Q: The target is the DNA sulfur modification protein DndE, from Pseudomonadota.

Target sequence: MNTTLQTIDSIKLSEKQKQQLVRLKSKTGIENWNVLCRWALCMSLAEDSIPPVEEIPSDSNVEMSWKVFAGEYADVYLAVLREAYQKQSAHLEGVHFGDFLKLHLNRGISFSLSFPSYKCKGL

Starting antibody Fv: VH: QITLKESGPTLVKPTQTLTLTCTFSGFSKKLIVVVVSWIRQPPGKALEWLASILPENIEIYNPSLKSRLTVTKDTSKNQVVLTMTNMDPVDTATYYCARYHRGAFDYWGQGTLVTVSS VL: DIQMTQSPSSLSTSVGDRVTITCRASQDIDSELAWYQQKPGKAPKLLIYDASTLQSGVASRFSGSGSGTDFTFTISSLQPEDVATYFCQQNYDGPLTFGQGTKLEIK

A model of the two together, with the target as the first chain:
Amino acid sequence: MNTTLQTIDSIKLSEKQKQQLVRLKSKTGIENWNVLCRWALCMSLAEDSIPPVEEIPSDSNVEMSWKVFAGEYADVYLAVLREAYQKQSAHLEGVHFGDFLKLHLNRGISFSLSFPSYKCKGL
Amino acid sequence: QITLKESGPTLVKPTQTLTLTCTFSGFSKKLIVVVVSWIRQPPGKALEWLASILPENIEIYNPSLKSRLTVTKDTSKNQVVLTMTNMDPVDTATYYCARYHRGAFDYWGQGTLVTVSS
Amino acid sequence: DIQMTQSPSSLSTSVGDRVTITCRASQDIDSELAWYQQKPGKAPKLLIYDASTLQSGVASRFSGSGSGTDFTFTISSLQPEDVATYFCQQNYDGPLTFGQGTKLEIK
């Protein structure tokens, strides 16, 4: 699958992920979906282990384009994702790049829910 | 292998501002995805969490010290900087930077002892 | 703030003995608790997170259990290299707080 375009068009959350992020909003005071999602993604990408392969529905009303999701540093996030995908793809046979993002986002939301309840500064 | 190292002054006079730098190295992951925290330990006492800087430059501070602390991150230099104003002899401690992951601090710098005295 | 109270404050036992240290949280923290080992002049080393999950590379003689407010750390068979101070830490609510430590010595 080398030379295949490694891009992401949009991200649509599952209903479970939406509800988890609503809880995370309440815990942290962070209001923007894209900030919460980027934080969650980073928490999973910091983990050395490969996320579990699972089916993640796209059954919520929360959808955003890659540009909205990734914000100001979109090229950096894409580069980090491509590097992680290249390193991990041998153990994730049949997982396309867009699905790889979804696996990391899903695990990252779980990691972020374990984060202590704080009101955040600098948003 | 992740490596963190604290650098900065070891002696500070009362009322001065302490600036400590944590340099993050030996790890392929970018500082942009890592949560770095500052933790101190007065001699013979319990550890005290000071501040964390999260992805997206989200800053979190210990409420008891919030007015004295600033934490910043420079991802291009793989550095996190802690500033603590109005130092007092009770702030004498070993200062650590550490990575926060999955609810715990799994990588620690070796620490730097900061003594606050005239 | 959530206070973490460790018991005992110090402990002296023999090589091969089973060691038990407890940590009590001032409120329910689910399983949001970690255990650390700290030797004199050194940084803490993470042993256990999520109350019972062993950190990678940590010897299997170390274990943790509990949930809610009462947590237990166990060394199944004390080794000479286990002489250290042991701390618990909660990550349920801010500020993150640590126990005062339990100093472990060999008779």
């Amino acid at each position: 699958m080398n030379t295949t375009l490694q891009t992401i068009d949009s991200i649509k959350l599952s209903e479970k992920q939406k509800q988890q992020l609503v809880r995370l909003k309440s815990k942290t005071g962070i209001e923007n979906w894209n900030v919460l999602c980027r934080w969650a993604l980073c928490m999973s990408l910091a983990e050395d282990s490969i996320p579990p392969v699972e089916e993640i529905p796209s059954d919520s009303n929360v959808e955003m384009s890659w540009k909205v999701f990734a914000g100001e540093y979109a090229d950096v996030y894409l580069a980090v994702l491509r590097e992680a995908y290249q390193k991990q793809s041998a153990h994730l046979e049949g997982v396309h790049f867009g699905d790889f993002l979804k696996l990391h986002l899903n695990r990252g939301i779980s990691f972020s829910l374990s984060f202590p309840s704080y009101k955040c500064k600098g948003l | 292998q992740i490596t963190l190292k604290e650098s900065g002054p070891t002696l500070v006079k009362p009322t001065q501002t302490l600036t400590l730098t944590c340099t993050f190295s030996g790890f392929s992951k970018k500082l942009i995805v890592v949560v770095v925290s500052w933790i101190r330990q007065p001699p013979g006492k319990a550890l005290e969490w000071l501040a964390s800087i999260l992805p997206e430059n989200i800053e979190i501070y210990n409420p008891s010290l919030k007015s004295r602390l600033t934490v910043t991150k420079d991802t291009s230099k793989n550095q996190v900087v802690l500033t603590m104003t109005n130092m007092d002899p009770v702030d004498t401690a070993t200062y650590y930077c550490a990575r926060y992951h999955r609810g715990a601090f799994d990588y620690w710098g070796q620490g730097t002892l900061v003594t606050v005295s005239s | 703030d959530i206070q973490m109270t460790q018991s005992p404050s110090s402990l002296s036992t023999s090589v091969g003995d089973r060691v038990t240290i407890t940590c009590r949280a001032s409120q329910d923290i689910d399983s949001e608790l970690a255990w650390y080992q700290q030797k004199p002049g050194k940084a803490p080393k993470l042993l256990i997170y999520d109350a019972s999950t062993l950190q990678s590379g940590v010897a299997s003689r170390f274990s943790g259990s509990g949930s809610g407010t009462d947590f237990t750390f166990t060394i199944s068979s004390l080794q000479p290299e286990d002489v250290a101070t042991y701390f618990c830490q909660q990550n349920y609510d801010g500020p993150l707080t640590f126990g005062q430590g339990t100093k472990l010595e060999i008779k």

A: All structures and binding changes here come from computational prediction, not from measurement.

Q: The first design is HC V33A, numbering sequentially along the heavy (HC) and light (LC) chains. Is it going to bind the target worse?

A: Yes, it is predicted to bind worse. HC V33, in CDR-H1, rests against the target's helical C42. Alanine probably reaches that surface less well, though the variant has no reliable pose to confirm this. The starting Fv remains the template, the best design so far.

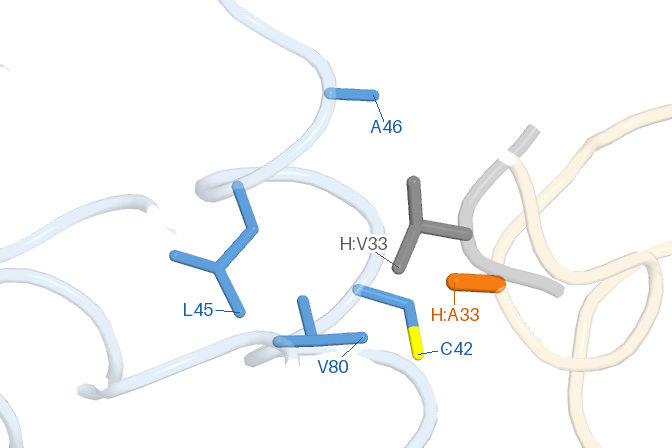
HC V33A is shown near target C42, L45, A46 and V80, with the old side chain gray, the new one orange and target residues blue. In every panel, a dashed line is a polar contact in that particular model; the discussion ignores those that don't recur across predictions.

Q: Gain, loss or no change from LC P95I?

A: A large predicted loss. LC P95, in CDR-L3, only grazes the target's Y118, and the variant cannot be placed with confidence. So slight a contact doesn't explain the loss; proline's rigid backbone may hold the loop in shape. Proline stays.

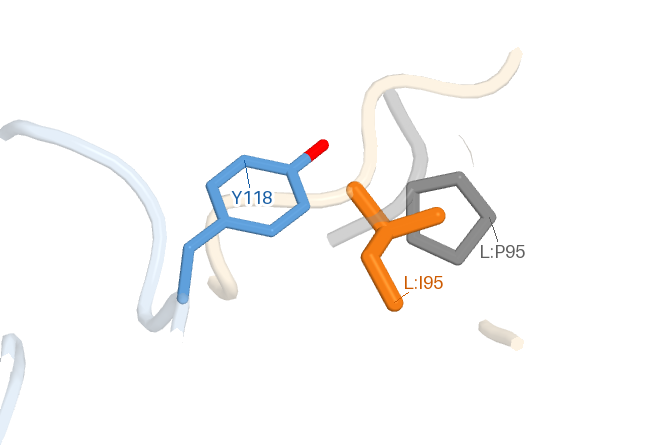
LC P95I is shown near target Y118, with the variant laid onto the earlier design's pose.

Q: What is the impact of LC L96I on binding strength?

A: Predicted strength decreases. LC L96, also in CDR-L3, lies against the target's P116, while the isoleucine variant's pose is uncertain. Both side chains are hydrophobic and equal in size, so shape probably matters. The template keeps leucine.

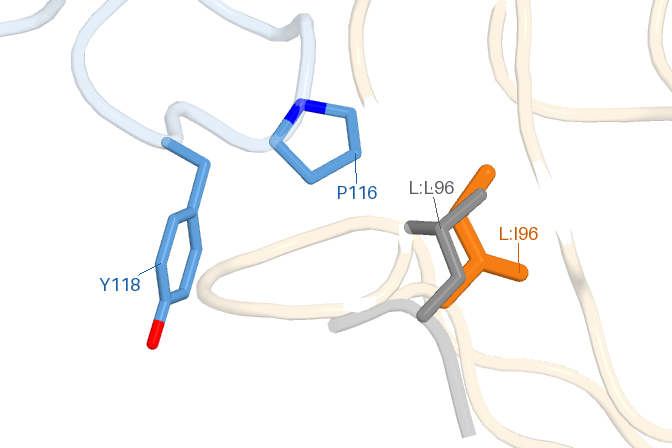
LC L96I is shown with target P116 and Y118.

Q: Would LC G94F bind weaker than the template, or stronger?

A: Much stronger, by the prediction. Glycine at this CDR-L3 position only skims the target loop from P116 to Y118. Phenylalanine packs against target F115, P116 and Y118, and its backbone hydrogen-bonds to that of target S117. An aromatic ring plausibly suits this patch of rings.

Nearby, LC N91 gains contact with target P116, and LC Y92 also pairs its backbone with target S117. HC I58 and I60 lose target C120, and HC E59 loses its backbone bond to target K121, but the trade appears worthwhile. This becomes the template.

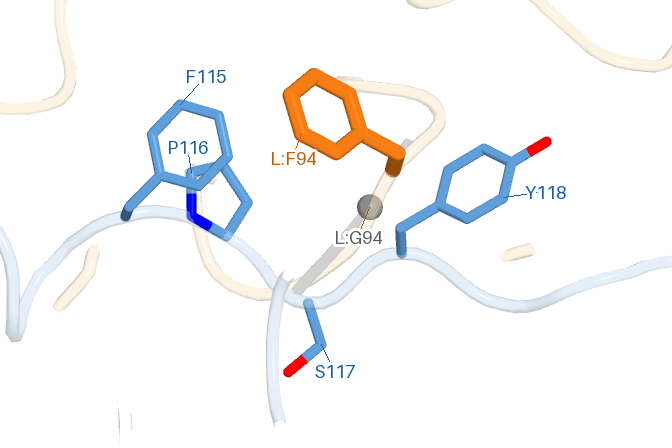
LC G94F is shown with target F115, P116, S117 and Y118.

Q: Is a design with both HC P55V and HC Y100M going to bind worse?

A: Yes, modelled binding is worse. In CDR-H2, valine touches target W39 and C42 just as proline does. In CDR-H3, methionine keeps tyrosine's contact with target F115 but loses P116, as does LC N91. Thinner packing there or a looser CDR-H2 could be responsible, but the pair doesn't separate them. Neither mutation is kept.

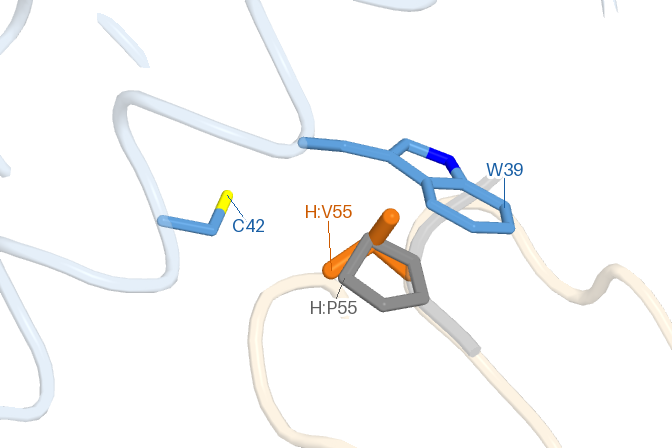
HC P55V is shown with target W39 and C42.

Q: Gain, loss or no change from HC I58V with LC N91R?

A: A large loss is predicted. HC I58, in CDR-H2, brushes target I30 and V35, whereas the shorter valine makes no consistent contact. In CDR-L3, arginine retains asparagine's hydrogen bond to the backbone of target S114 but gives up the packing against P116. A long, charged side chain may fit poorly there, although either mutation could contribute. The template is unchanged.

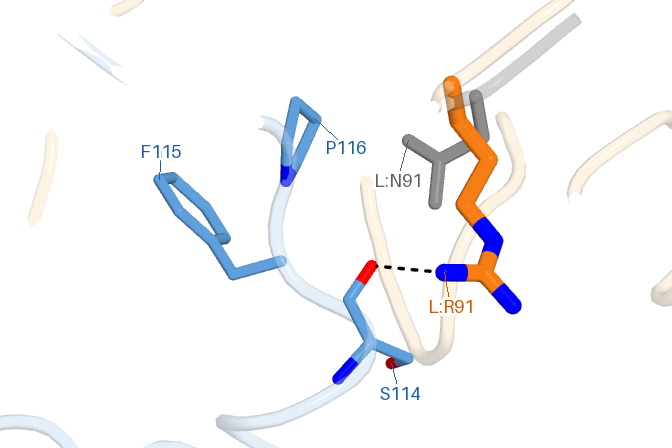
LC N91R is shown with target S114, F115 and P116.

Q: How does HC L54G affect binding strength?

A: Computed strength is essentially unaffected. The CDR-H2 leucine sits against target W39 and F115, and glycine holds neither contact. However, HC I58 picks up target W39 and L123, which may compensate. With no clear gain, leucine stays.

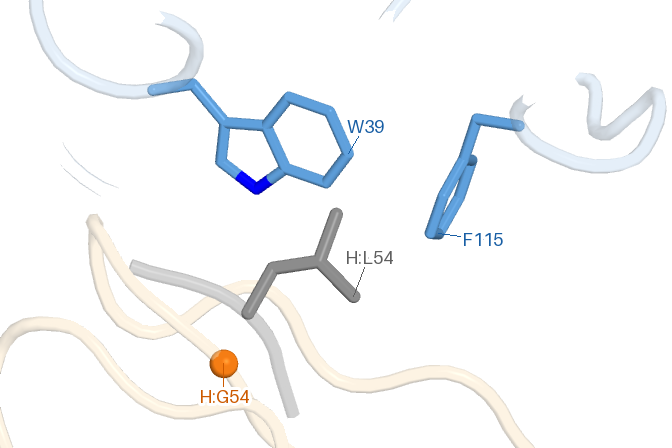
HC L54G is shown with target W39 and F115.

Q: Would HC V34F bind weaker than the template, or stronger?

A: It is expected to bind more strongly. Valine at this CDR-H1 position has no lasting contact with the target, while phenylalanine reaches its helical A46. Alanine's small side chain probably leaves room for a large ring to cover nonpolar surface. HC F34 joins the template.

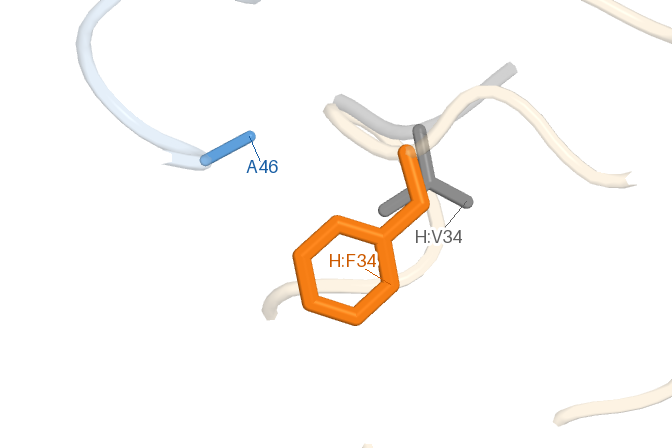
HC V34F is shown with target A46.

Q: Is LC L96H going to bind worse?

A: No, about equally in the prediction. Leucine's packing against target P116 dwindles to a light touch with histidine, and HC Y100 loses P116 too. The contacts don't explain why this is tolerated when isoleucine is not. Isoleucine's branching near the backbone may be awkward, or LC F94, absent from that earlier template, may now cover P116 well enough. Leucine is retained.

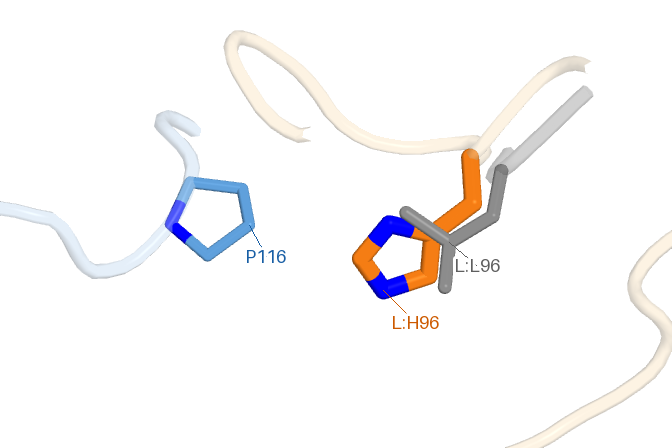
LC L96H is shown with target P116.

Q: Gain, loss or no change from HC K30S?

A: No real change is predicted. In the template, this CDR-H1 lysine forms a salt bridge with target D48; serine merely grazes target V80. Meanwhile HC S28 gains a hydrogen bond to target K87, and HC K29 settles against target L45 and A46, perhaps offsetting the lost bridge. The mutation is not carried forward.

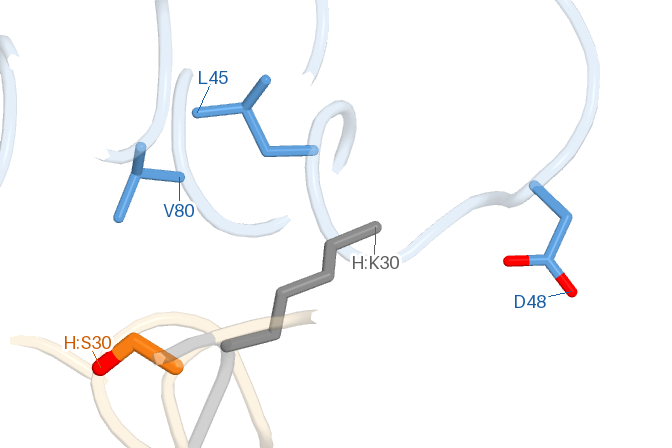
HC K30S is shown with target L45, D48 and V80.

Q: What do HC K30P and HC I60R together do to binding strength?

A: Predicted strength increases. Proline trades the salt bridge with target D48 for packing against V80, and neighbouring HC K29 gains a hydrogen bond to the backbone of target L45. In CDR-H2, arginine keeps isoleucine's contact with target Y118, loses F115 and hydrogen-bonds to the backbone of target T28.

Proline may steady its loop, while arginine offers both a nonpolar stem and a far-reaching polar tip. Neither can take sole credit, and both enter the template.

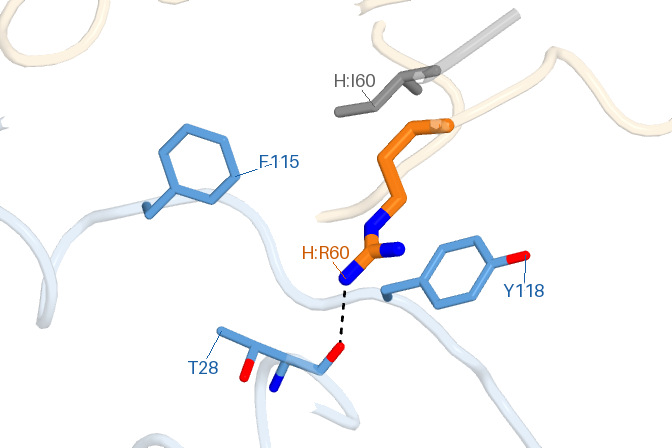
HC I60R is shown with target T28, F115 and Y118.

Q: Would HC P30L bind weaker than this template, or stronger?

A: Weaker, according to the prediction. Leucine contacts target C42 instead of V80, and HC K29 loses its bond to the backbone of target L45. That suggests proline supplies a loop geometry that hydrophobic bulk cannot replace. Proline stays.

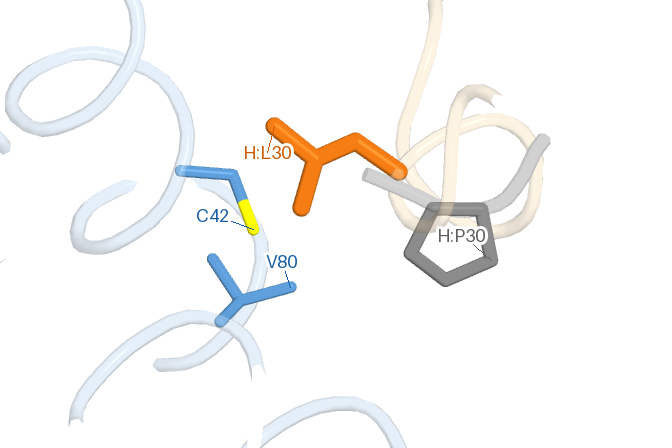
HC P30L is shown with target C42 and V80, with the old binder laid onto the new pose.

Q: Is LC D93M going to bind worse?

A: No, modelled binding is about equal. This CDR-L3 aspartate forms a salt bridge with target K119, whereas methionine leans on target S117. The new packing may balance the lost charge pair. The template keeps aspartate.

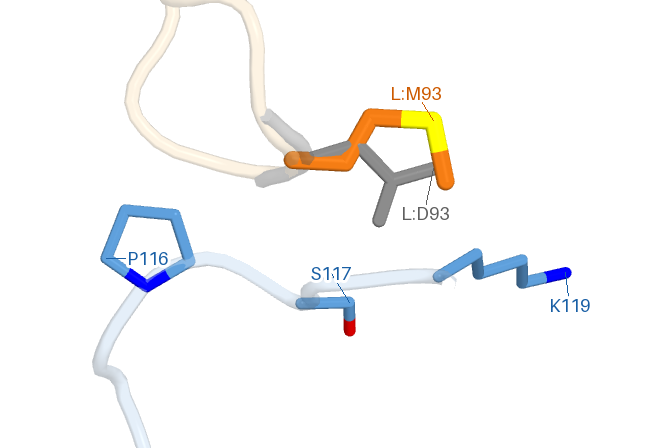
LC D93M is shown with target P116, S117 and K119.

Q: Gain, loss or no change from LC D93L?

A: Again, no appreciable predicted change. Leucine replaces the salt bridge with packing against target S117 and K119. Together with methionine, this suggests the negative charge is dispensable, as is common where water competes for a salt bridge. Aspartate still stays.

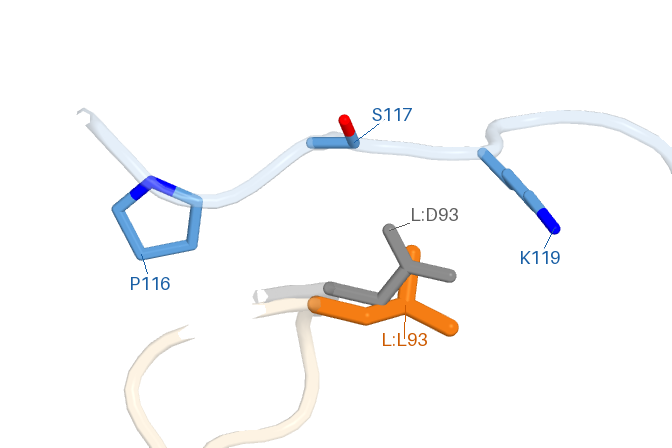
LC D93L is shown with target P116, S117 and K119.

Q: What is the impact of HC R60T on binding strength?

A: Computed strength decreases. Threonine still touches target Y118 but loses the hydrogen bond to the backbone of target T28, probably because it is too short. This supports a role for arginine's reach, although it doesn't compare arginine directly with the original isoleucine. Arginine is kept.

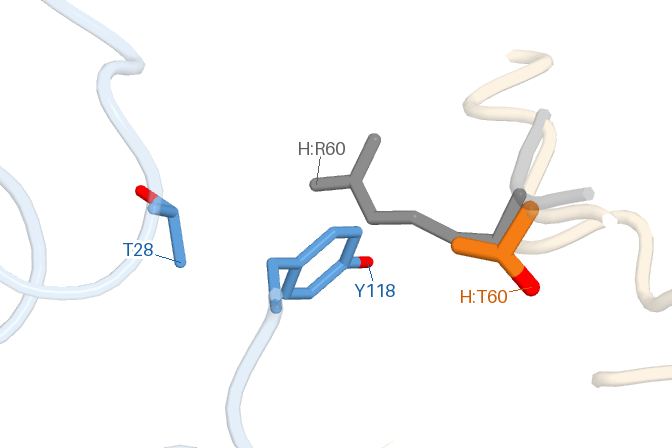
HC R60T is shown with target T28 and Y118.

Q: Which design ranks best overall?

A: The one carrying HC K30P, HC V34F, HC I60R and LC G94F. It is predicted to bind far better than the start, with a confidently modelled interface.

Its sequence: VH: QITLKESGPTLVKPTQTLTLTCTFSGFSKPLIVFVVSWIRQPPGKALEWLASILPENIERYNPSLKSRLTVTKDTSKNQVVLTMTNMDPVDTATYYCARYHRGAFDYWGQGTLVTVSS VL: DIQMTQSPSSLSTSVGDRVTITCRASQDIDSELAWYQQKPGKAPKLLIYDASTLQSGVASRFSGSGSGTDFTFTISSLQPEDVATYFCQQNYDFPLTFGQGTKLEIK

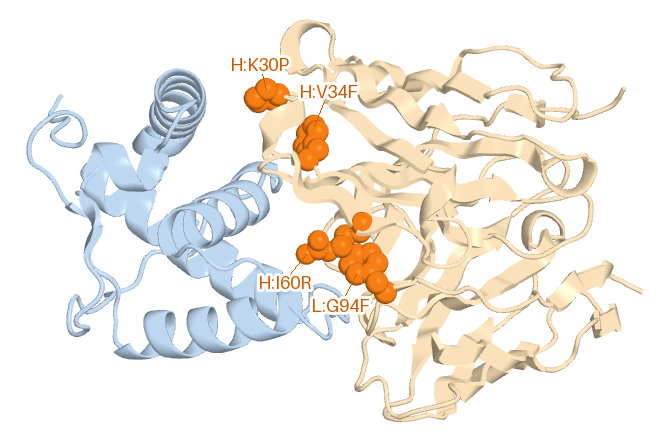
The whole final complex is shown with the target pale blue, the binder pale orange and side chains that differ from the start as orange spheres.

Q: So what does this target want from a binder?

A: The predictions favor aromatic side chains at two places. The clearest is LC F94, against the target's F115 to Y118 loop, accompanied by hydrogen bonds from CDR-L3 to the backbone of target S114 and S117. The other is HC F34 on target A46, beside hydrophobic HC V33 on target C42, L45 and A46. They also favor proline at HC 30, against target V80, and a long hydrogen-bond donor at HC 60, reaching target T28.

Around these, the model pairs HC K29 with target D48, HC E56 with target R38 and HC R102 with target E47, though no design mutates those residues. LC 93 accepts acidic or hydrophobic side chains, and HC 54 tolerates glycine.

The predictions disfavor swapping the prolines at LC 95 and HC 30 for bulky aliphatic residues, shortening HC V33 or R60, and placing isoleucine at LC 96. They also count against HC P55V with HC Y100M and, more strongly, HC I58V with LC N91R, both pairs that reduce packing on the target's P116.